The target is a helicase associated domain-containing protein from Streptomycetaceae, possibly a single domain of it, and the binder is an 88-residue minibinder.

Target sequence: MAFRSAVSAPAAAGPEVSHAEKEQRNLATAAQFRAREGHLNVPRKHKETLALPDGTTVEVGLGLFITNSRSHCGDIPAARAARLTELGMRWA

Starting design: MSEEERRDRAFVRRMLALLEAQAGKFSPDDYRELREAIEAVPILADMPRRPRLRIAEKAFEKILRESGGPDTPEGKALAEIRDAIAAA

Folding the sequences together gives this model.
Amino acid sequence: MAFRSAVSAPAAAGPEVSHAEKEQRNLATAAQFRAREGHLNVPRKHKETLALPDGTTVEVGLGLFITNSRSHCGDIPAARAARLTELGMRWA
Amino acid sequence: MSEEERRDRAFVRRMLALLEAQAGKFSPDDYRELREAIEAVPILADMPRRPRLRIAEKAFEKILRESGGPDTPEGKALAEIRDAIAAA
């Protein structure tokens, strides 16, 4: 009954995407946006396309990620706050 | 350097000293996470002071929760440092 190999999808959607993986995807899109645009002033509704190692892509709600991180800046992990600051995040 | 920046640096030095004095009570991964949370306080450039301190406080709250609470030697040390951060 173990049919685990058939449940993995290239799109990386569903129950196998951990909170840690979602965090890494969010931070990767922030770095990608910064590299392209030279700043991190991301429009709230902006979605960023991220290419995964397996060749598929996912669409990440980067604008919402940035907005929520700023709005809850005392409640986010220190590693996130530090990384976004390195990328040019304006917290105030 | 502003007075607030000087107070933040002095406070962070005190918190790191407290954490280091208790270093033997934590796993290496937990110690690293707690140290990084304290060290982030002065480097989070334009974030208001209270949110910066709250980030560090939350890291201690998380690991305290995972440690089984304040009734163990590890938990007592975590709670003491968390409370010092919250009172800052």

The binder meets the target with its second and third helices and the loop between them. On helix 2, Leu44 rests against target Ala81. In the loop, Asp46 forms a salt bridge with target Arg90 and touches Trp91, hydrogen bonding to its backbone, while Met47 lies against Cys73 and Trp91. From helix 3, Pro51 meets target Cys73, Arg54 meets Gly74, Ile55 spans Cys73, Gly74 and Ala78, and Lys58 pairs with Asp75.

All structures and outcomes here come from calculation, with no affinity measured. Each design is compared with the working design, the best so far, and substitutions are always in the binder.

What does P51N do, replacing the helix 3 proline that touches target Cys73?

Result: Computed binding goes up, and this becomes the working design. Asn51 keeps the Cys73 contact and also reaches Gly74. A small polar side chain may fit this patch better than a rigid ring.

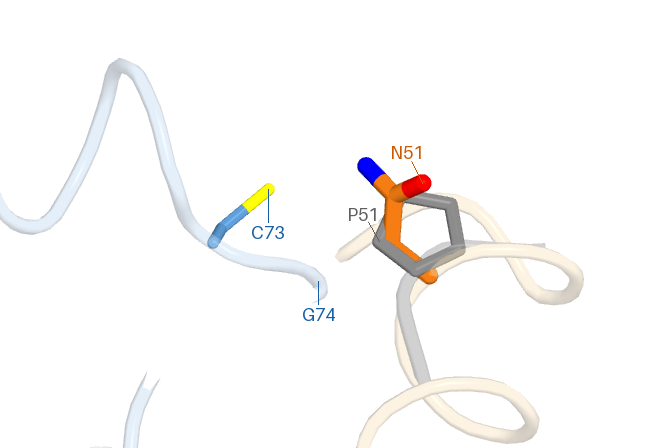
P51N beside target Cys73 and Gly74, with the old side chain gray, the new one orange and target residues blue. In every panel, a dashed line is a polar contact in that particular model; only those that persist from model to model count as bonds in the text.

Ile55 covers target Cys73, Gly74 and Ala78. How does I55S fare?

Result: The calculation strongly disfavors it and finds no reliable binding position. These small target residues probably need a bulky nonpolar partner to cover them, and serine is short and polar.

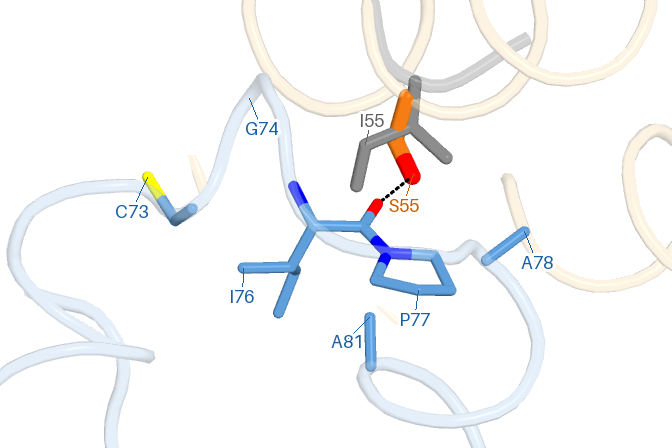
I55S with target Cys73, Gly74, Ile76, Pro77, Ala78 and Ala81.

On helix 2, Ala37 only grazes target Ala78. What happens with the larger side chain of A37I?

Result: The design is less likely to bind, by the model. Ile37 contacts target Ala78 and Ala79, and binder Glu33 reaches Ala79, but binder Glu36 comes near the like-charged target Glu86. Leu44 also loses target Ala81, Arg54 loses Gly74 and Ile55 loses Cys73. The added bulk seems to shift the binder off its established contacts.

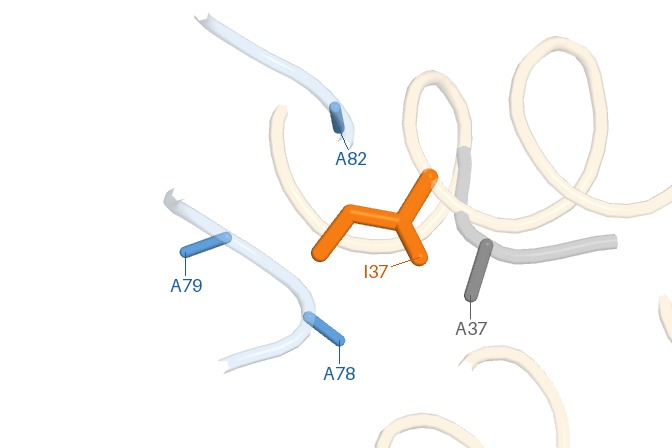
A37I with target Ala78, Ala79 and Ala82, the old binder overlaid on the new pose.

What about E36I+D46L+R54V+I55M? Glu36 brushes target Ala78, Asp46 hydrogen bonds to Trp91, Arg54 touches Gly74, and Ile55 covers Cys73, Gly74 and Ala78.

Result: Computed binding falls sharply, with no dependable pose. Leucine cannot make the side-chain hydrogen bond of Asp46, which may matter, but the four effects cannot be separated.

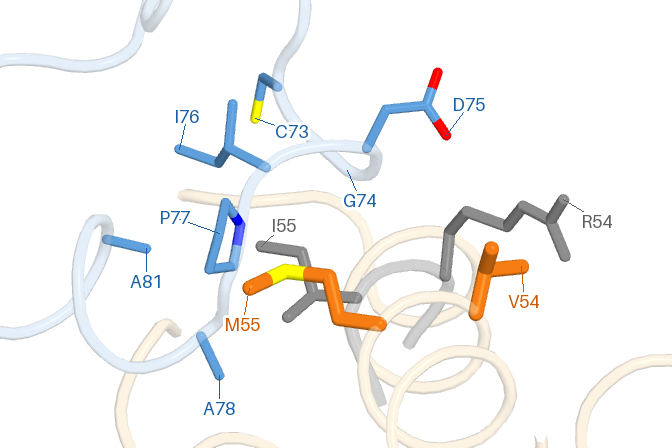
I55M and R54V with target Cys73 through Ala78, plus Ala81.

Ile43 skims target Thr85, Leu44 meets Ala81, Ile55 lies over Cys73, Gly74 and Ala78, and Lys58 pairs with Asp75. How do the mostly conservative swaps of I43T+L44M+I55L+K58R compare?

Result: The calculation disfavors them. Thr43 still skims target Thr85, and Met44 touches both Ala81 and Thr85. Leu55 trades Cys73 for Ile76, while Arg58 touches Asp75 without the salt bridge. Either of those last changes could explain the decline.

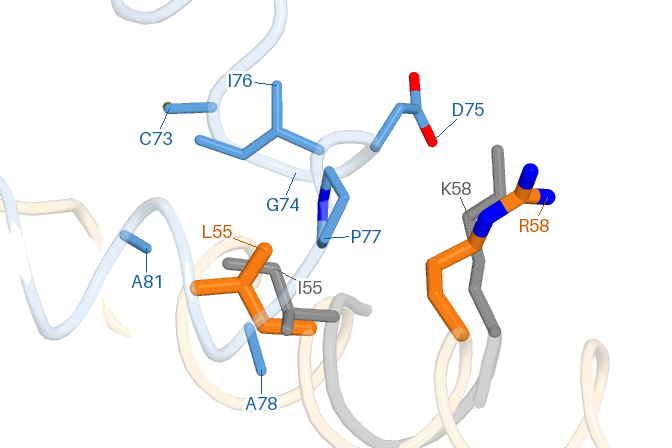
I55L and K58R with target Cys73 through Ala78, plus Ala81.

Met47 reaches from the loop to target Cys73 and Trp91. What comes of M47L, one hydrophobic residue for another?

Result: The design is far less likely to bind, by the model, which cannot settle on a placement. Methionine's long, flexible chain may span these two residues in a way that shorter, branched leucine cannot.

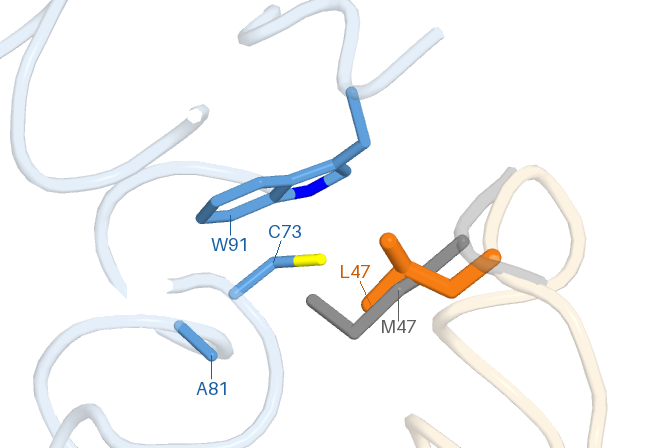
M47L with target Cys73, Ala81 and Trp91.

How does A37M+I43M+R54M+I55V do? Ala37 and Ile43 lightly touch target Ala78 and Thr85, respectively, while Arg54 and Ile55 share Gly74, with Ile55 also on Cys73 and Ala78.

Result: Computed binding drops steeply, and the pose is uncertain. Added bulk at 37 and reduced bulk at 55 echo earlier losses, though neither is isolated here.

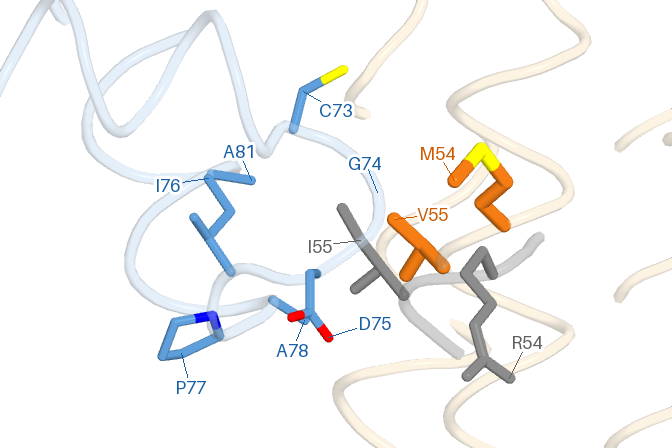
I55V and R54M with target Cys73 through Ala78, plus Ala81.

Ile43 sits at the edge of target Thr85, Arg54 meets Gly74, and Lys58 bridges to Asp75. What is the effect of I43Q+R54E+K58T?

Result: Computed binding goes down. Gln43 and Glu54 keep their predecessors' contacts, and Thr58 hydrogen bonds to the backbone of target Gly74, but the salt bridge is gone. Removing two positive charges and adding a negative one near Asp75 is a plausible cost.

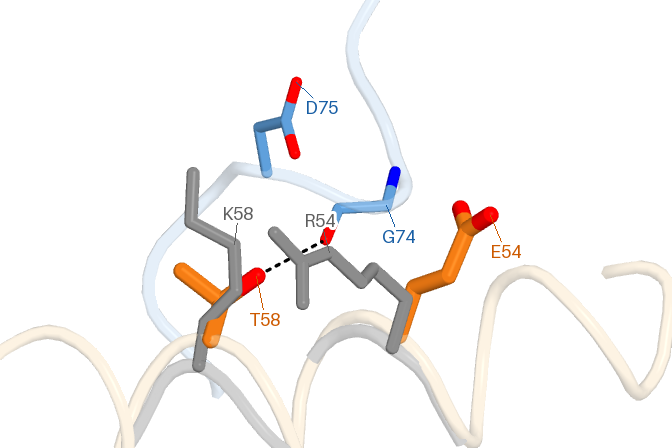
K58T and R54E with target Gly74 and Asp75.

What does Q22H+E36D+E57R change, given that Glu36 only brushes target Ala78 and the other two have no lasting contact?

Result: The calculation favors it, and all three carry into the working design. None of the new residues holds a contact, but Arg54 gains a salt bridge to target Asp75 and a hydrogen bond to the Gly74 backbone, while Ile55 loses Cys73. The benefit may come indirectly through Arg54.

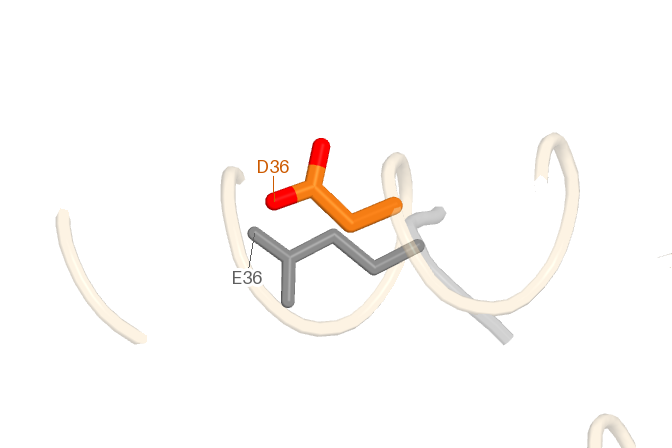
E36D, with no target residue near enough to draw.

Arg54 now touches target Gly74, hydrogen bonds to its backbone and pairs with Asp75. What follows from R54L?

Result: The design is less likely to bind, by the model. Leu54 still touches Gly74 but makes neither polar interaction, suggesting that arginine's charged tip contributes beyond simple packing.

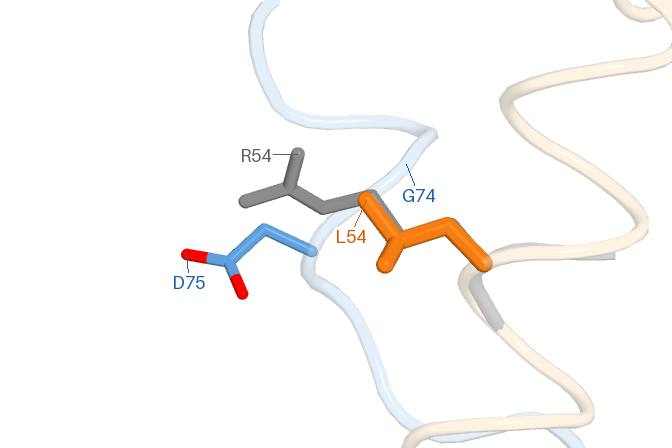
R54L with target Gly74 and Asp75.

Gly24, Asp29, Pro42 and Ala56, spread over the first three helices, have no consistent contact with the target. How does G24D+D29E+P42L+A56L fare?

Result: Computed binding goes up, and all four join the working design. The new residues also stay off the target, so contacts do not explain the gain. Replacing glycine and proline can stabilize helices, but that is conjecture here.

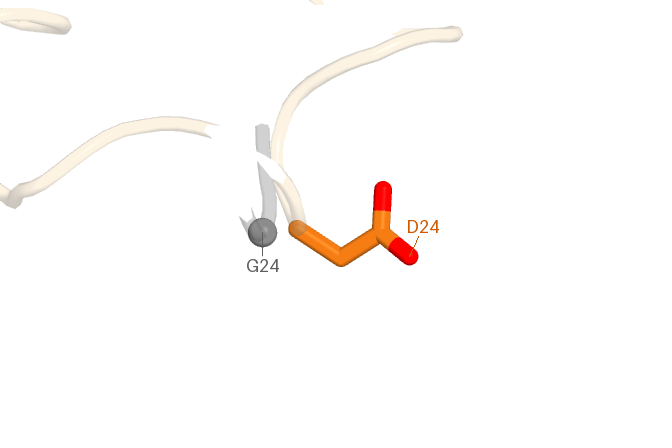
G24D, with no target residue within drawing range.

Ile43 now rests on target Thr85 and Leu44 on Ala81, while Asp46 pairs with Arg90 and hydrogen bonds to Trp91. What about I43R+L44F+D46M?

Result: The calculation disfavors this by a wide margin. Phe44 contacts target Ala81 and Ala82, but Arg43 only grazes Thr85. Met46 touches Arg90 without a salt bridge and loses Trp91 altogether. The missing polar interactions are a likely cause, although the other substitutions may contribute.

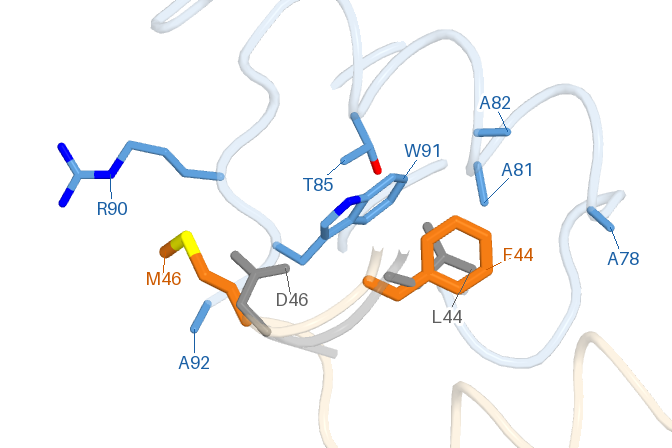
L44F and D46M with target Ala78, Ala81, Ala82, Thr85, Arg90, Trp91 and Ala92.

What happens with I43P+M47F+N51H+K58Q? Ile43 touches target Thr85, Met47 joins Cys73 and Trp91, Asn51 meets Cys73 and Gly74, and Lys58 pairs with Asp75.

Result: Computed binding plunges, leaving no trustworthy pose. Proline could distort helix 2, the new rings at 47 and 51 could crowd target Cys73, and glutamine lacks the charge for a salt bridge.

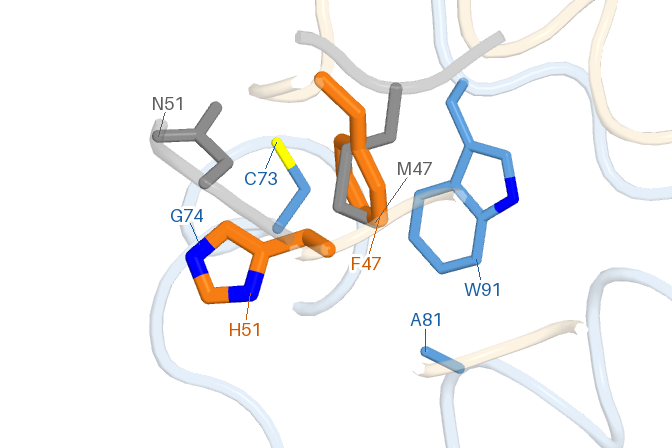
M47F and N51H with target Cys73, Gly74, Ala81 and Trp91.

Leu44 lies against target Ala81, Asn51 against Cys73 and Gly74, and Ile55 against Gly74 and Ala78. How does L44H+N51Q+I55Q compare?

Result: It is much less likely to bind, by the model, and cannot be placed with confidence. Polar groups at 44 and 55 probably suit the target's alanine methyl groups poorly, since these offer no hydrogen bonds to repay the loss of water.

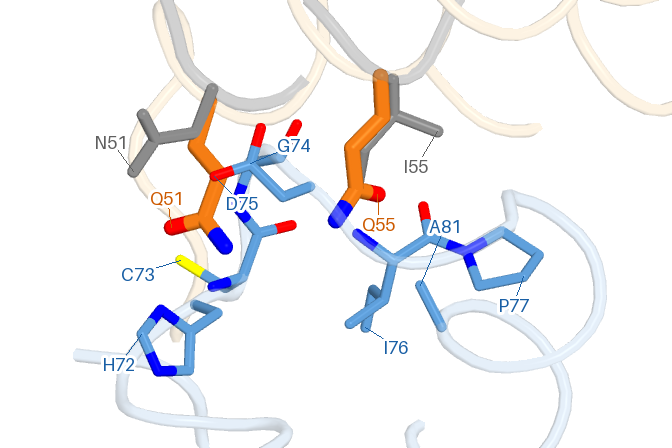
I55Q and N51Q, overlaid on the earlier design's pose, with target His72 through Pro77, plus Ala81.

What does M47Q+R54K+I55V+K58E do? Met47 contacts target Cys73 and Trp91, Ile55 contacts Gly74 and Ala78, and both Arg54 (also on Gly74) and Lys58 bridge to Asp75.

Result: The calculation heavily disfavors it, with no clear binding arrangement. Glu58 could repel target Asp75, but positions 47 and 55 have each proved sensitive alone, so charge need not be the cause.

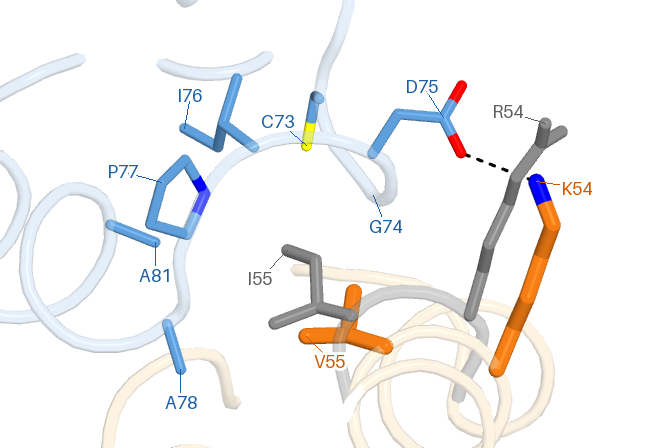
I55V and R54K with target Cys73 through Ala78, plus Ala81.

Leu44 meets target Ala81, Met47 meets Cys73 and Trp91, and Ile55 meets Gly74 and Ala78. How does L44I+M47Q+I55M fare, with every charge left in place?

Result: Computed binding goes down a long way, and the pose is unresolved. Glutamine approximates methionine's length but is polar, and the other two swaps reshape nonpolar contacts. Any of these could spoil the fit.

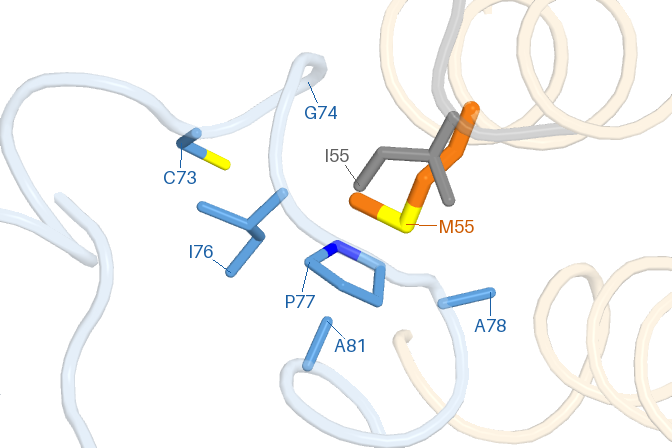
I55M with target Cys73, Gly74, Ile76, Pro77, Ala78 and Ala81.

Asn51 touches target Cys73 and Gly74, while binder Arg57 and Leu78 have no regular partner on the target. What comes of N51E+R57I+L78A?

Result: The design is more likely to bind, by the model, and becomes the working design. Glu51 keeps both contacts and adds a hydrogen bond to the Gly74 backbone, and Lys58 rests against target Asp75 again. Binder Ile57 and Ala78 remain off the interface. The hydrogen bond may help, though its effect is not isolated.

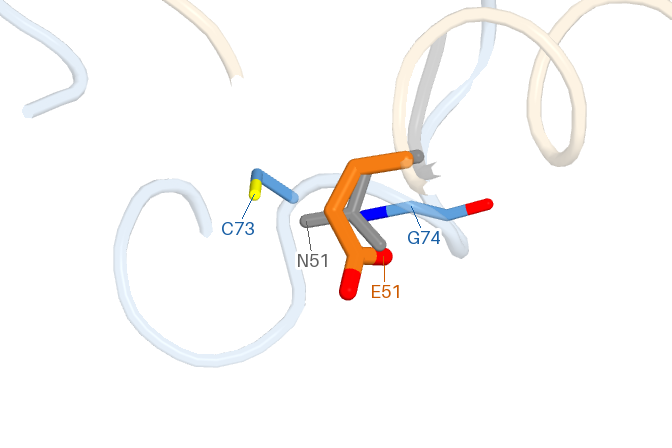
N51E with target Cys73 and Gly74.

Ile55 once more spans target Cys73, Gly74 and Ala78. What does I55A, a smaller but still nonpolar residue, do here?

Result: The calculation strongly disfavors it and gives no credible pose. Since alanine and serine both lose the pose on their own, missing bulk is a likelier explanation than polarity alone.

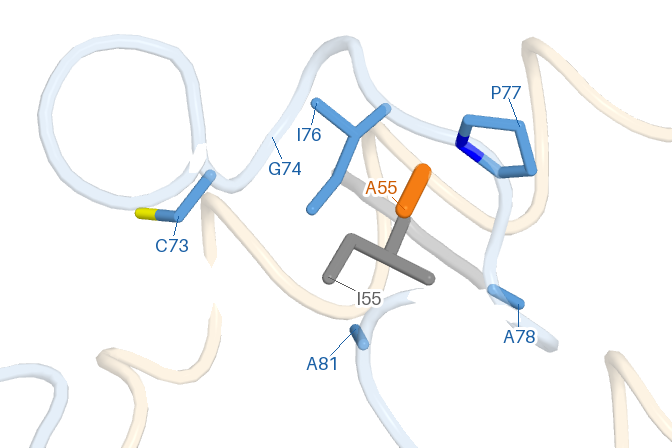
I55A with target Cys73, Gly74, Ile76, Pro77, Ala78 and Ala81.

The best design overall carries Q22H+G24D+D29E+E36D+P42L+P51E+A56L+E57I+L78A relative to the start. Its computed binding is far better, and its interface is predicted with confidence.

Final design: MSEEERRDRAFVRRMLALLEAHADKFSPEDYRELRDAIEAVLILADMPRRERLRILIKAFEKILRESGGPDTPEGKAAAEIRDAIAAA

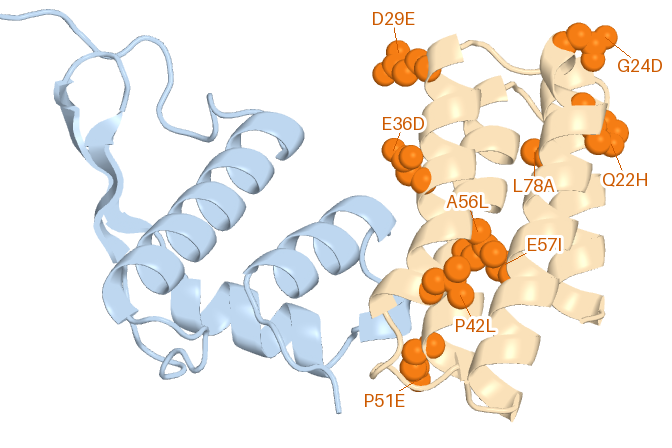
The final complex, with the target pale blue, the binder pale orange and side chains that differ from the start as orange spheres.

Against this target, the predictions favor closely fitted nonpolar side chains flanked by charged partners. Binder Met47 covers target Cys73 and Trp91, and Ile55 covers Cys73, Gly74 and Ala78. No design replacing either is favored, and only one, carrying Leu55, keeps a dependable pose. Ile43 and Leu44 extend the nonpolar surface to target Thr85 and Ala81, though they are only tested in combinations.

Around this center, the predictions favor positive charges at binder positions 54 and 58 facing target Asp75, and aspartate at 46 for Arg90 and the Trp91 backbone, with only Arg54 tested alone. Position 51 does well with asparagine or, alongside other changes, glutamate beside target Gly74. Substitutions away from the interface can also raise computed binding. The changes to avoid are shrinking Ile55, replacing Met47 even with leucine, adding bulk at 37, and giving up the salt bridges.